# Binder mutations at the helical face of an HPt domain

A tyrosine marks this site, offering both an aromatic ring and a hydroxyl group beside a patch of methionines, isoleucines and phenylalanines bordered by charged residues. The target is an HPt domain-containing protein from Algoriphagus yeomjeoni, and the binder is a helical miniprotein of 71 residues.

Target sequence: MDTKLTNHKKSQTIVHEILNEPVGKVYFFKIVFNFMKRVTNVLFTFNTLFHPIMYQSISEQSIYQFFGEDEPEMIKEMIEIILETNIKDLTELDKFHKLNDFPTIKKRCHKAKPSMSYIGAQKTRKLLEEMENNPNDFQVLNIDLQTQLSAIEKELNKFLETLN

Starting binder: DDEAERAIEILMEALRRRRRRGLLRSPSSRRVLRKIHSIIQQFGITPEELDRIPARNPEAGRVYRRAARRL

Here is the predicted structure of the unmutated complex.
């Protein structure tokens, strides 16, 4: 019985002495910092291994709900078509703006909205609707659009890798 | 309904690409055809509306009609 209590008091005394000396405080913080860095790295590695791929711009749920979970080859082809048509068409809008070809800009934005719904890109769908309705705001809105399209393309390519 | 029509347009292009690879008679191509027909039925796409969908891709429309006759 006394052994358990004695060890507890001795342990508290040792920690107290270390923390009260200037050199001891430096070593204690260095040891604690290195330990926390190791634990953080282990938790990050563990979390990465057990977390599913997280998408910020697209939705797996939307893709599977629309195309079907048992149709990976169909999903792959549909996503490739969306990338090669709607996404590609939207990357070129600035050249049409320089030509004052607002009807082409409007048409491309309008046609891409359903495809954004299929892949769950609701933020981009809303932006396309705003661009379709506000041609005078093109320069500001297109900067945002190109950023969102880059993220969508990266996420769709990551998703395609999971289908094999 | 723009969403239904775009989906059918994409699926018709998928069939055209499968034809180029000699895969139009495959079981997966039959599933694409059934998906198109499911969307037509669910959204009440008329034959007139269906004929307009491949306007920018008439070859995809022809591939679809050929494949649909076999079902």
């Amino acid at each position: 019985m006394d052994t358990k209590l004695t060890n507890h008091k001795k342990s508290q005394t040792i920690v107290h002495e270390i923390l009260n000396e200037p050199v001891g405080k430096v070593y204690f913080f260095k040891i604690v910092f290195n330990f926390m860095k190791r634990v953080t790295n282990v938790l990050f590695t563990f979390n990465t291994l057990f977390h599913p791929i997280m998408y910020q711009s697209i939705s797996e749920q939307s893709i599977y709900q629309f195309f079907g979970e048992d149709e990976p080859e169909m999903i792959k082809e549909m996503i490739e078509i969306i990338l090669e048509t709607n996404i590609k068409d939207l990357t070129e809008l600035d050249k049409f703006h320089k030509l004052n070809d607002f009807p082409t800009i409007k048409k491309r934005c309008h046609k891409a909205k359903p495809s954004m719904s299929y892949i769950g890109a609701q933020k981009t769908r809303k932006l396309l609707e705003e661009m379709e309705n506000n041609p005078n705001d093109f320069q500001v809105l297109n900067i945002d659009l190109q950023t969102q399209l880059s993220a969508i393309e990266k996420e769709l390519n990551k998703f395609l890798e999971t289908l094999n | 309904d723009d969403e239904a029509e775009r989906a059918i347009e994409i699926l018709m292009e998928a069939l055209r690409r499968r034809r180029r690879r000699g895969l139009l008679r495959s079981p997966s191509s039959r599933r694409v055809l059934r998906k198109i027909h499911s969307i037509i039925q669910q959204f009440g796409i008329t034959p007139e509306e269906l004929d307009r969908i491949p306007a920018r891709n008439p070859e995809a429309g022809r591939v679809y009609r050929r494949a649909a006759r076999r079902l």

All structures here are models, so every effect on binding is a prediction and none is a measurement.

The binder's first helix lies across the target's tyrosine, Y118, and the nearby M78, I81 and I82. Its second helix meets the target's F66, E71 and M74. Each round mutates the parent, meaning the best design so far. Mutations always belong to the binder, and the target residues discussed are all numbered 66 or higher.

## The first helix and its polar contacts

Round 1 makes E3N/K35A, which ranks far worse than the parent. Binder E3 rests against the target's P114, forms a salt bridge with R125 and hydrogen bonds to S117 and, through backbone, Y118. Binder K35 lies against M74 and hydrogen bonds to the backbone of F66. Asparagine lacks the charge of E3 and alanine the reach of K35, so either could be costly, but the variant yields no reliable pose to check.

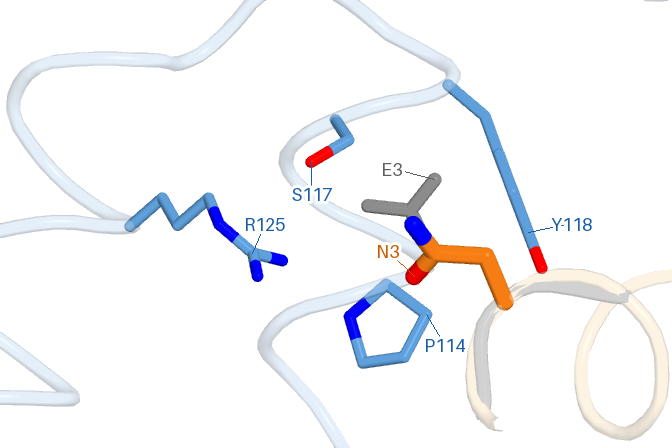
E3N, laid onto the parent's pose near target P114, S117, Y118 and R125, with the old side chain gray, the new one orange and target residues blue. Only one of the repeated predictions is pictured each time, with dashes for its possible hydrogen bonds; the discussion ignores those that don't recur across predictions.

In round 2, D2W/R18H scores below the parent. Tryptophan trades a hydrogen bond to the target's H110 for contact with H110, K113 and P114. Histidine still touches the target's E77, but a hydrogen bond replaces the arginine's salt bridge, and binder I10 loses contact with I82. The added surface at the tip apparently does not repay these losses.

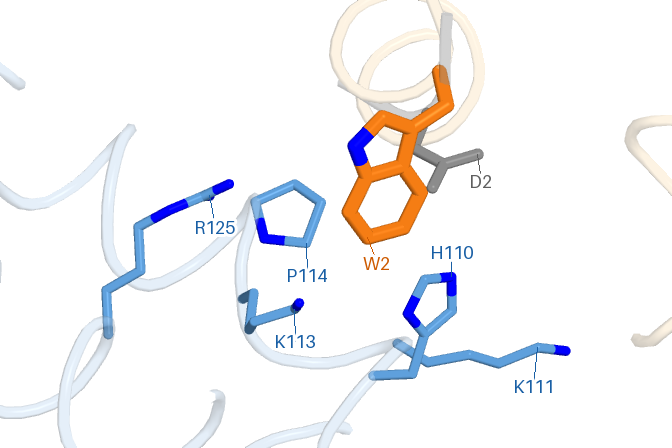
D2W beside target H110, K113 and P114.

Round 3, E3D/R21Q, is predicted to be severely damaging. Aspartate keeps the charge of E3 but is a carbon shorter, which may put the target's S117 and R125 out of reach. Glutamine cannot replace the salt bridge from binder R21 to E77. The model places the binder with too little certainty to distinguish these explanations.

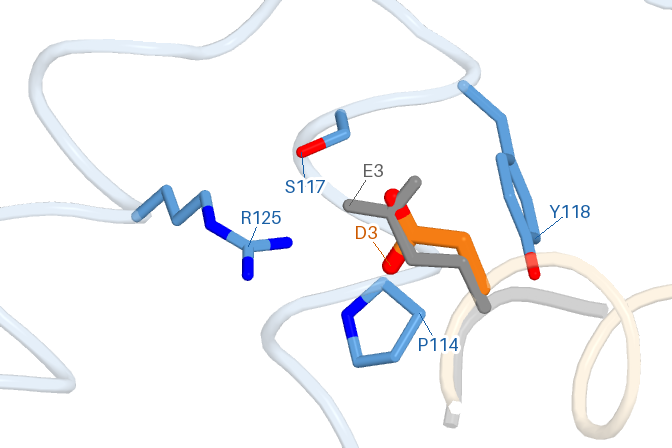
E3D near target P114, S117, Y118 and R125.

## The hydrophobic center

I10V/R31E, in round 4, ranks far worse. Binder I10 nestles among the target's M78, I81, I82 and Y118, and valine offers less to fill that space. Binder R31 pairs with the target's E71, where a glutamate would face its own charge. Both are plausible liabilities, though no dependable pose emerges.

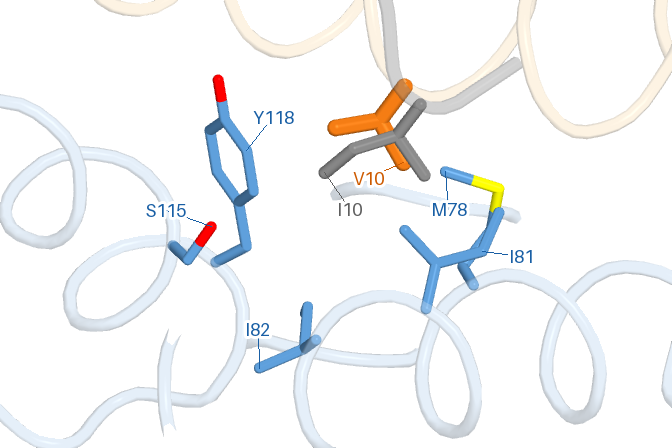
I10V among target M78, I81, I82 and Y118.

Round 5 brings I10M/L11D and is predicted to diminish binding sharply. Methionine swaps the branched I10 for a longer, flexible chain, while aspartate puts a charge where binder L11 lies against the target's M74 and M78. Burying a carboxylate there is likely to be expensive. The pose is again uncertain, and methionine cannot be judged separately.

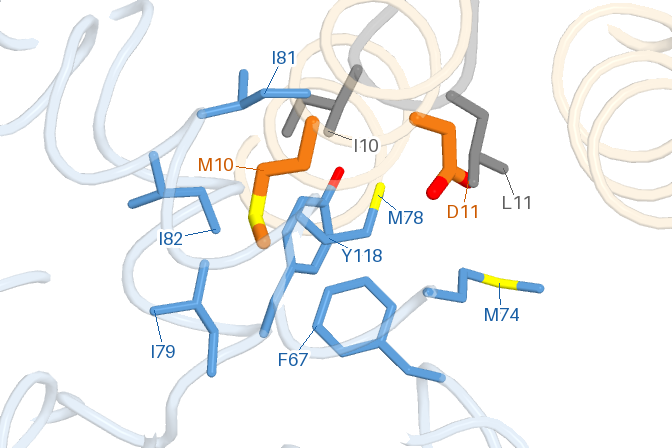
I10M/L11D laid onto the parent's pose near target M74, M78, I81, I82 and Y118.

With I10F/V63E, round 6 scores below the parent. Phenylalanine keeps the isoleucine's partners and also reaches the target's F67, but the binder shifts. E3 loses its backbone hydrogen bond to Y118, and R6 loses its hydrogen bonds to T85 and N86. Position 63 has no persistent target contact in either form, so the ring may simply be too bulky for the original fit.

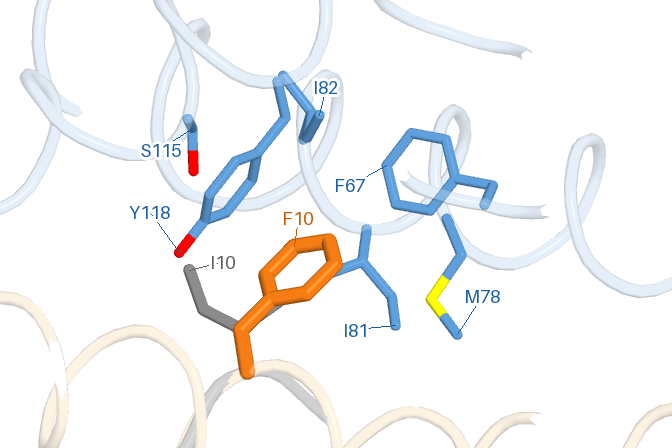
I10F near target F67, M78, I81, I82 and Y118, with the old binder laid onto the new pose.

## Along the first helix, from Y118 to E77

Round 7 introduces E3L/R6G, which is predicted to be advantageous and becomes the parent. Leucine gives up the glutamate's links to the target's S117 and R125, but lies against P114 and Y118 and keeps the backbone hydrogen bond to Y118. Glycine only grazes Y118. It sheds the arginine's hydrogen bonds to T85 and N86, along with a positive charge close to the target's K111. Nonpolar cover over the proline and tyrosine, relief of repulsion, or both could explain the gain.

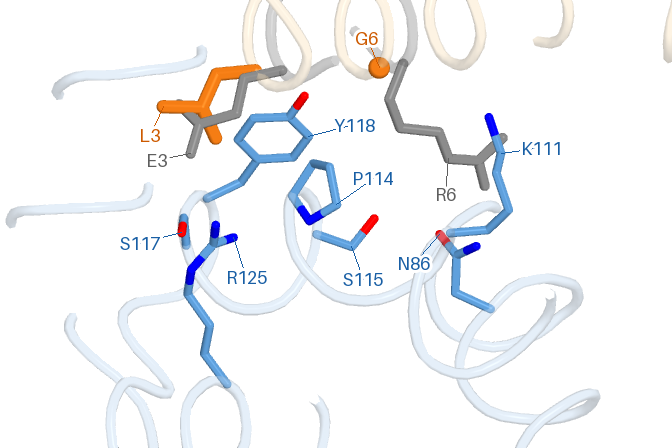
E3L/R6G near target N86, K111, P114, S117, Y118 and R125.

A14I/R31K, in round 8, scores above the parent and is carried forward. Isoleucine meets the target's E77, as alanine did, with more hydrocarbon to lay against it. Lysine preserves the salt bridge to E71. As the pose shifts, binder L11 exchanges M78 for F67 and K35 leaves M74. A fuller fit at position 14 is a reasonable explanation, although the mutations are not tested apart.

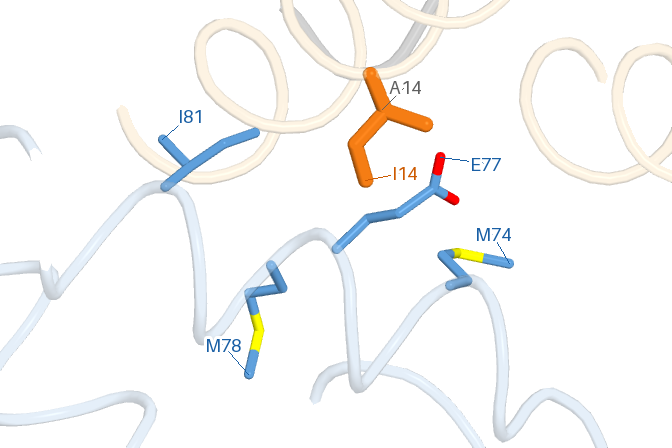
A14I near target M74, E77, M78 and I81, with the old binder laid onto the new pose.

In round 9, R17I/R56D ranks far worse. Binder R17 lies along the target's I81 and pairs with E84, whereas isoleucine loses the salt bridge and hardly reaches I81. Aspartate at position 56 turns a like-charge encounter with K111 into salt bridges with K107 and K111. Yet the binder moves, separating R21 from E77 and L11 from F67. The new loop contacts seem a poor exchange for those along the helix.

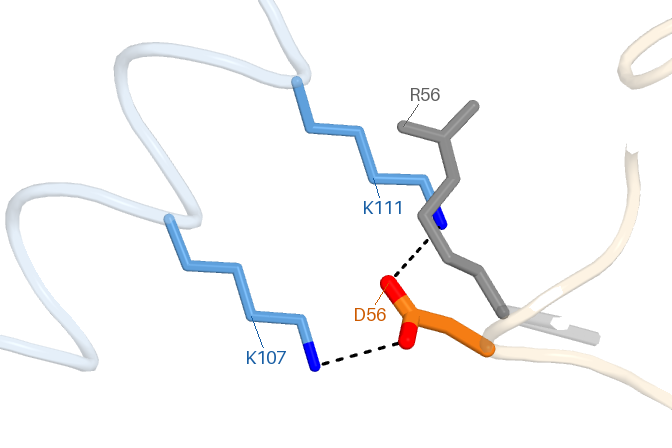
R56D near target K107 and K111, with the old binder laid onto the new pose.

Round 10, L3R/R18Y, is predicted to diminish binding greatly. Arginine at position 3 holds on to the target's Y118 but loses P114, and it brings positive charge to a region that includes R125. Tyrosine touches E77 without the salt bridge of R18. In the shifted pose, binder K31 also parts from E71, K35 from the F66 backbone and L11 from M74. Either mutation could drive this rearrangement.

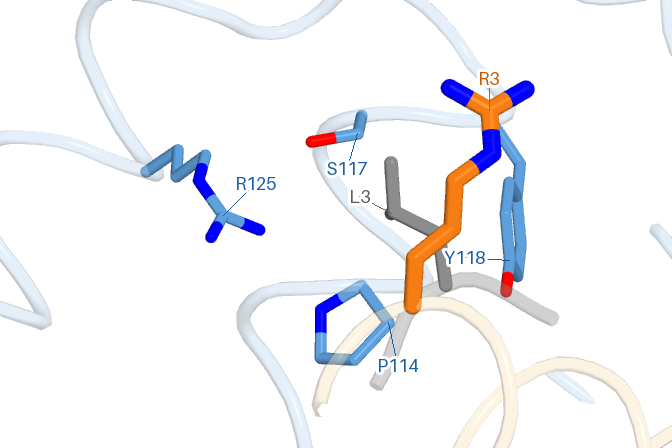
L3R near target P114, S117, Y118 and R125.

Round 11 tests I10V/Q42N, and it scores far below the parent. Here I10 contacts the target's M78, I82 and Y118, while valine reaches only M78 and I81. The binder shifts and L11 leaves F67. Position 42 makes no lasting target contact with either side chain. Together with round 4, this suggests that valine is too small for the center, though it is never tried alone.

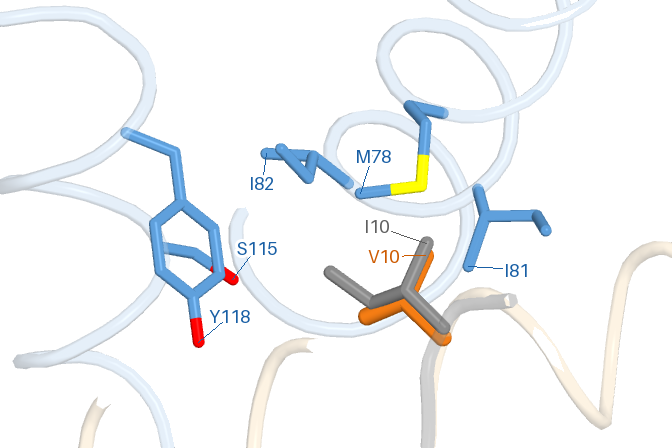
I10V against target M78, I81, I82 and Y118.

## The rim of the interface and the loops

R19K/K31R is predicted to boost binding in round 12, and it becomes the parent. The restored arginine at position 31 keeps the salt bridge to the target's E71 and also rests against that residue. Position 19 has no regular partner on the target before or after, while binder R56 gains a salt bridge with D89. Arginine's broader end may suit E71, which would point to I14 as the useful part of round 8, but R19K could also contribute.

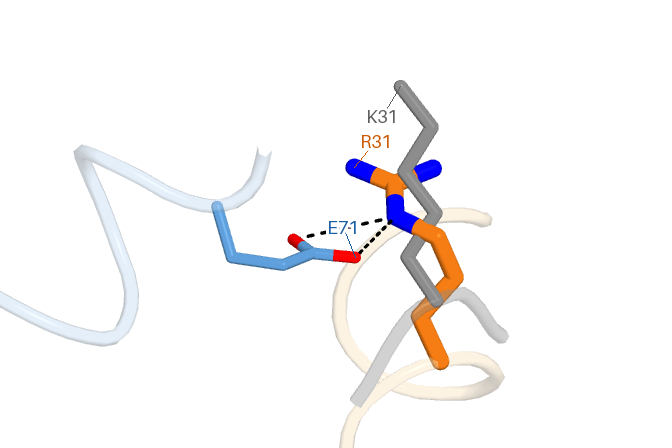
K31R beside target E71.

Round 13 makes D2E/S26T, which is predicted to be tolerated, scoring about level with the parent, so the parent stays. Binder D2 merely brushes the target's P114 and Y118, and the longer glutamate hydrogen bonds to H110. Position 26 forms no steady contact in either version. A hydrogen bond at this loop tip appears to add little, perhaps because water competes for it.

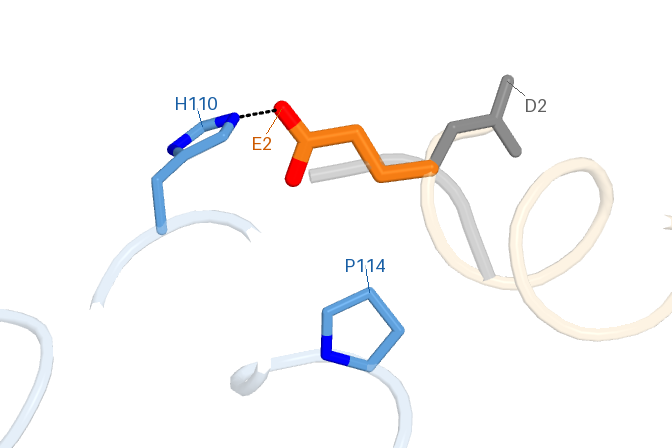
D2E near target H110 and P114.

In round 14, I14P/R31K is predicted to be highly damaging. Proline touches the target's E77, M78 and I81, but it cannot donate the backbone hydrogen bond a helix needs. Lysine now makes only glancing contact with E71 and M74. The pose shifts, pulling binder L11 from F67 and M74 and R21 from E77. Since K31 was compatible with the gain in round 8, helix distortion by proline is the likelier cause.

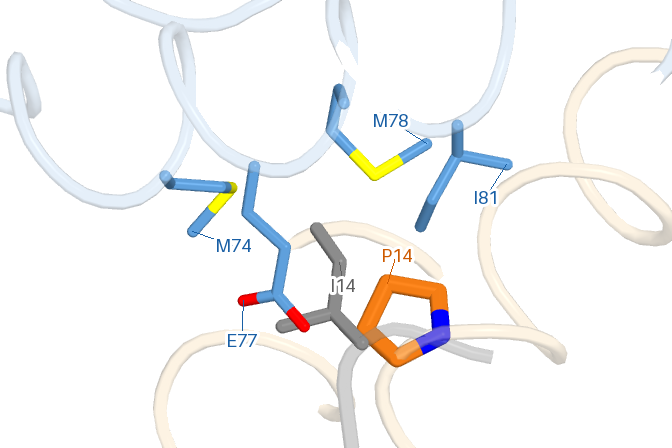
I14P near target M74, E77, M78 and I81.

E13L/Q41R, in round 15, ranks worse than the parent. Leucine contacts the target's I81 just as glutamate did, and position 41 has no stable target contact either way. Binder R17 switches its salt bridge from E84 to E80. E13 sits a helical turn from R17 and may help orient it, but the contacts do not settle the cause.

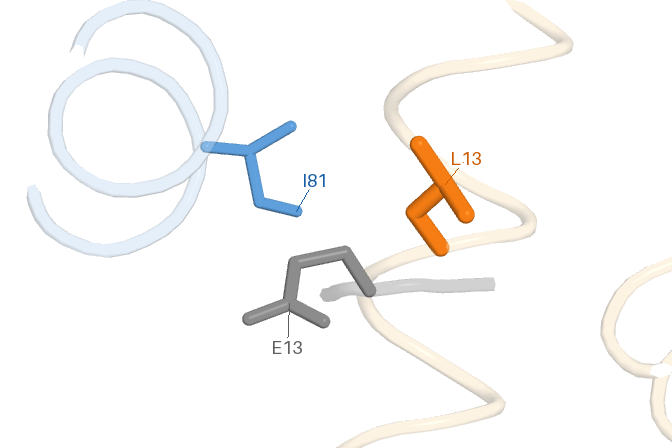
E13L beside target I81.

Round 16, F43Y/P54M, is predicted to be roughly neutral and is not carried forward. Position 43 has no consistent contact with the target as either aromatic residue. Methionine loses the backbone hydrogen bond from binder P54 to the target's K111, and R56 loses D89. The unchanged standing suggests that these loop contacts matter little.

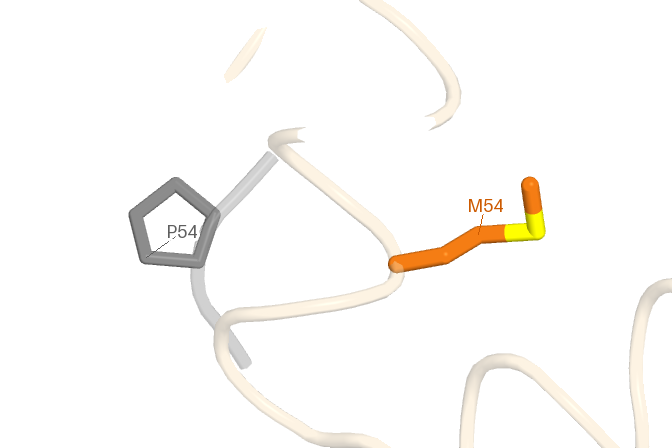
P54M, with the old binder laid onto the new pose and no target residue near enough to draw.

## The best design and what the target favors

The best design comes from round 12 and carries E3L/R6G/A14I/R19K, with position 31 back to its original arginine. It ranks far better than the starting binder, and its interface is modeled with confidence.

Best binder: DDLAEGAIEILMEILRRRKRRGLLRSPSSRRVLRKIHSIIQQFGITPEELDRIPARNPEAGRVYRRAARRL

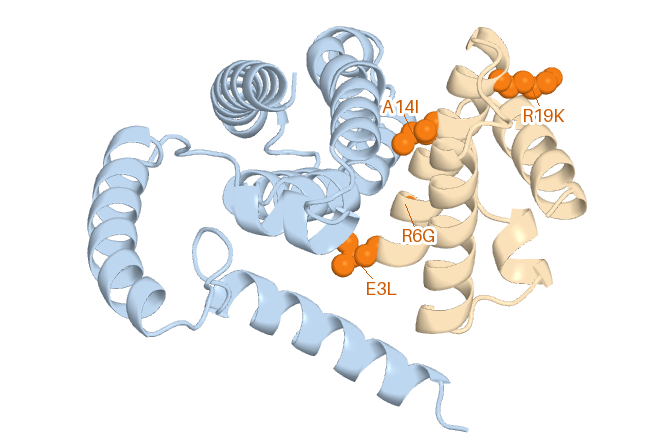
The whole complex, with the target pale blue, the binder pale orange and side chains that differ from the start shown as orange spheres.

The predictions favor an unbroken first helix with a well-fitted nonpolar face. Binder I10 sits at its center against the target's M78, I81, I82 and Y118, and variants with valine, methionine or phenylalanine there all rank worse. L11 covers F67 and M74, and I14 lies against E77. Near P114 and Y118, the favored pairing is leucine at position 3 with glycine at position 6.

Around that face, the models favor long positive side chains opposite the target's acids: R17 at E84, R18 and R21 at E77, and R31 at E71. Binder K35 at the F66 backbone and E13 beside I81 are also worth keeping. Contacts from loop positions 2, 54 and 56 appear less important.

The predictions argue against charge at position 11, proline at position 14, an acid facing E71, and asparagine, aspartate or arginine at position 3. They also discourage giving up the first helix's salt bridges for new contacts at the edges. Because every round changes a pair of residues, each of these preferences for a single position remains an inference.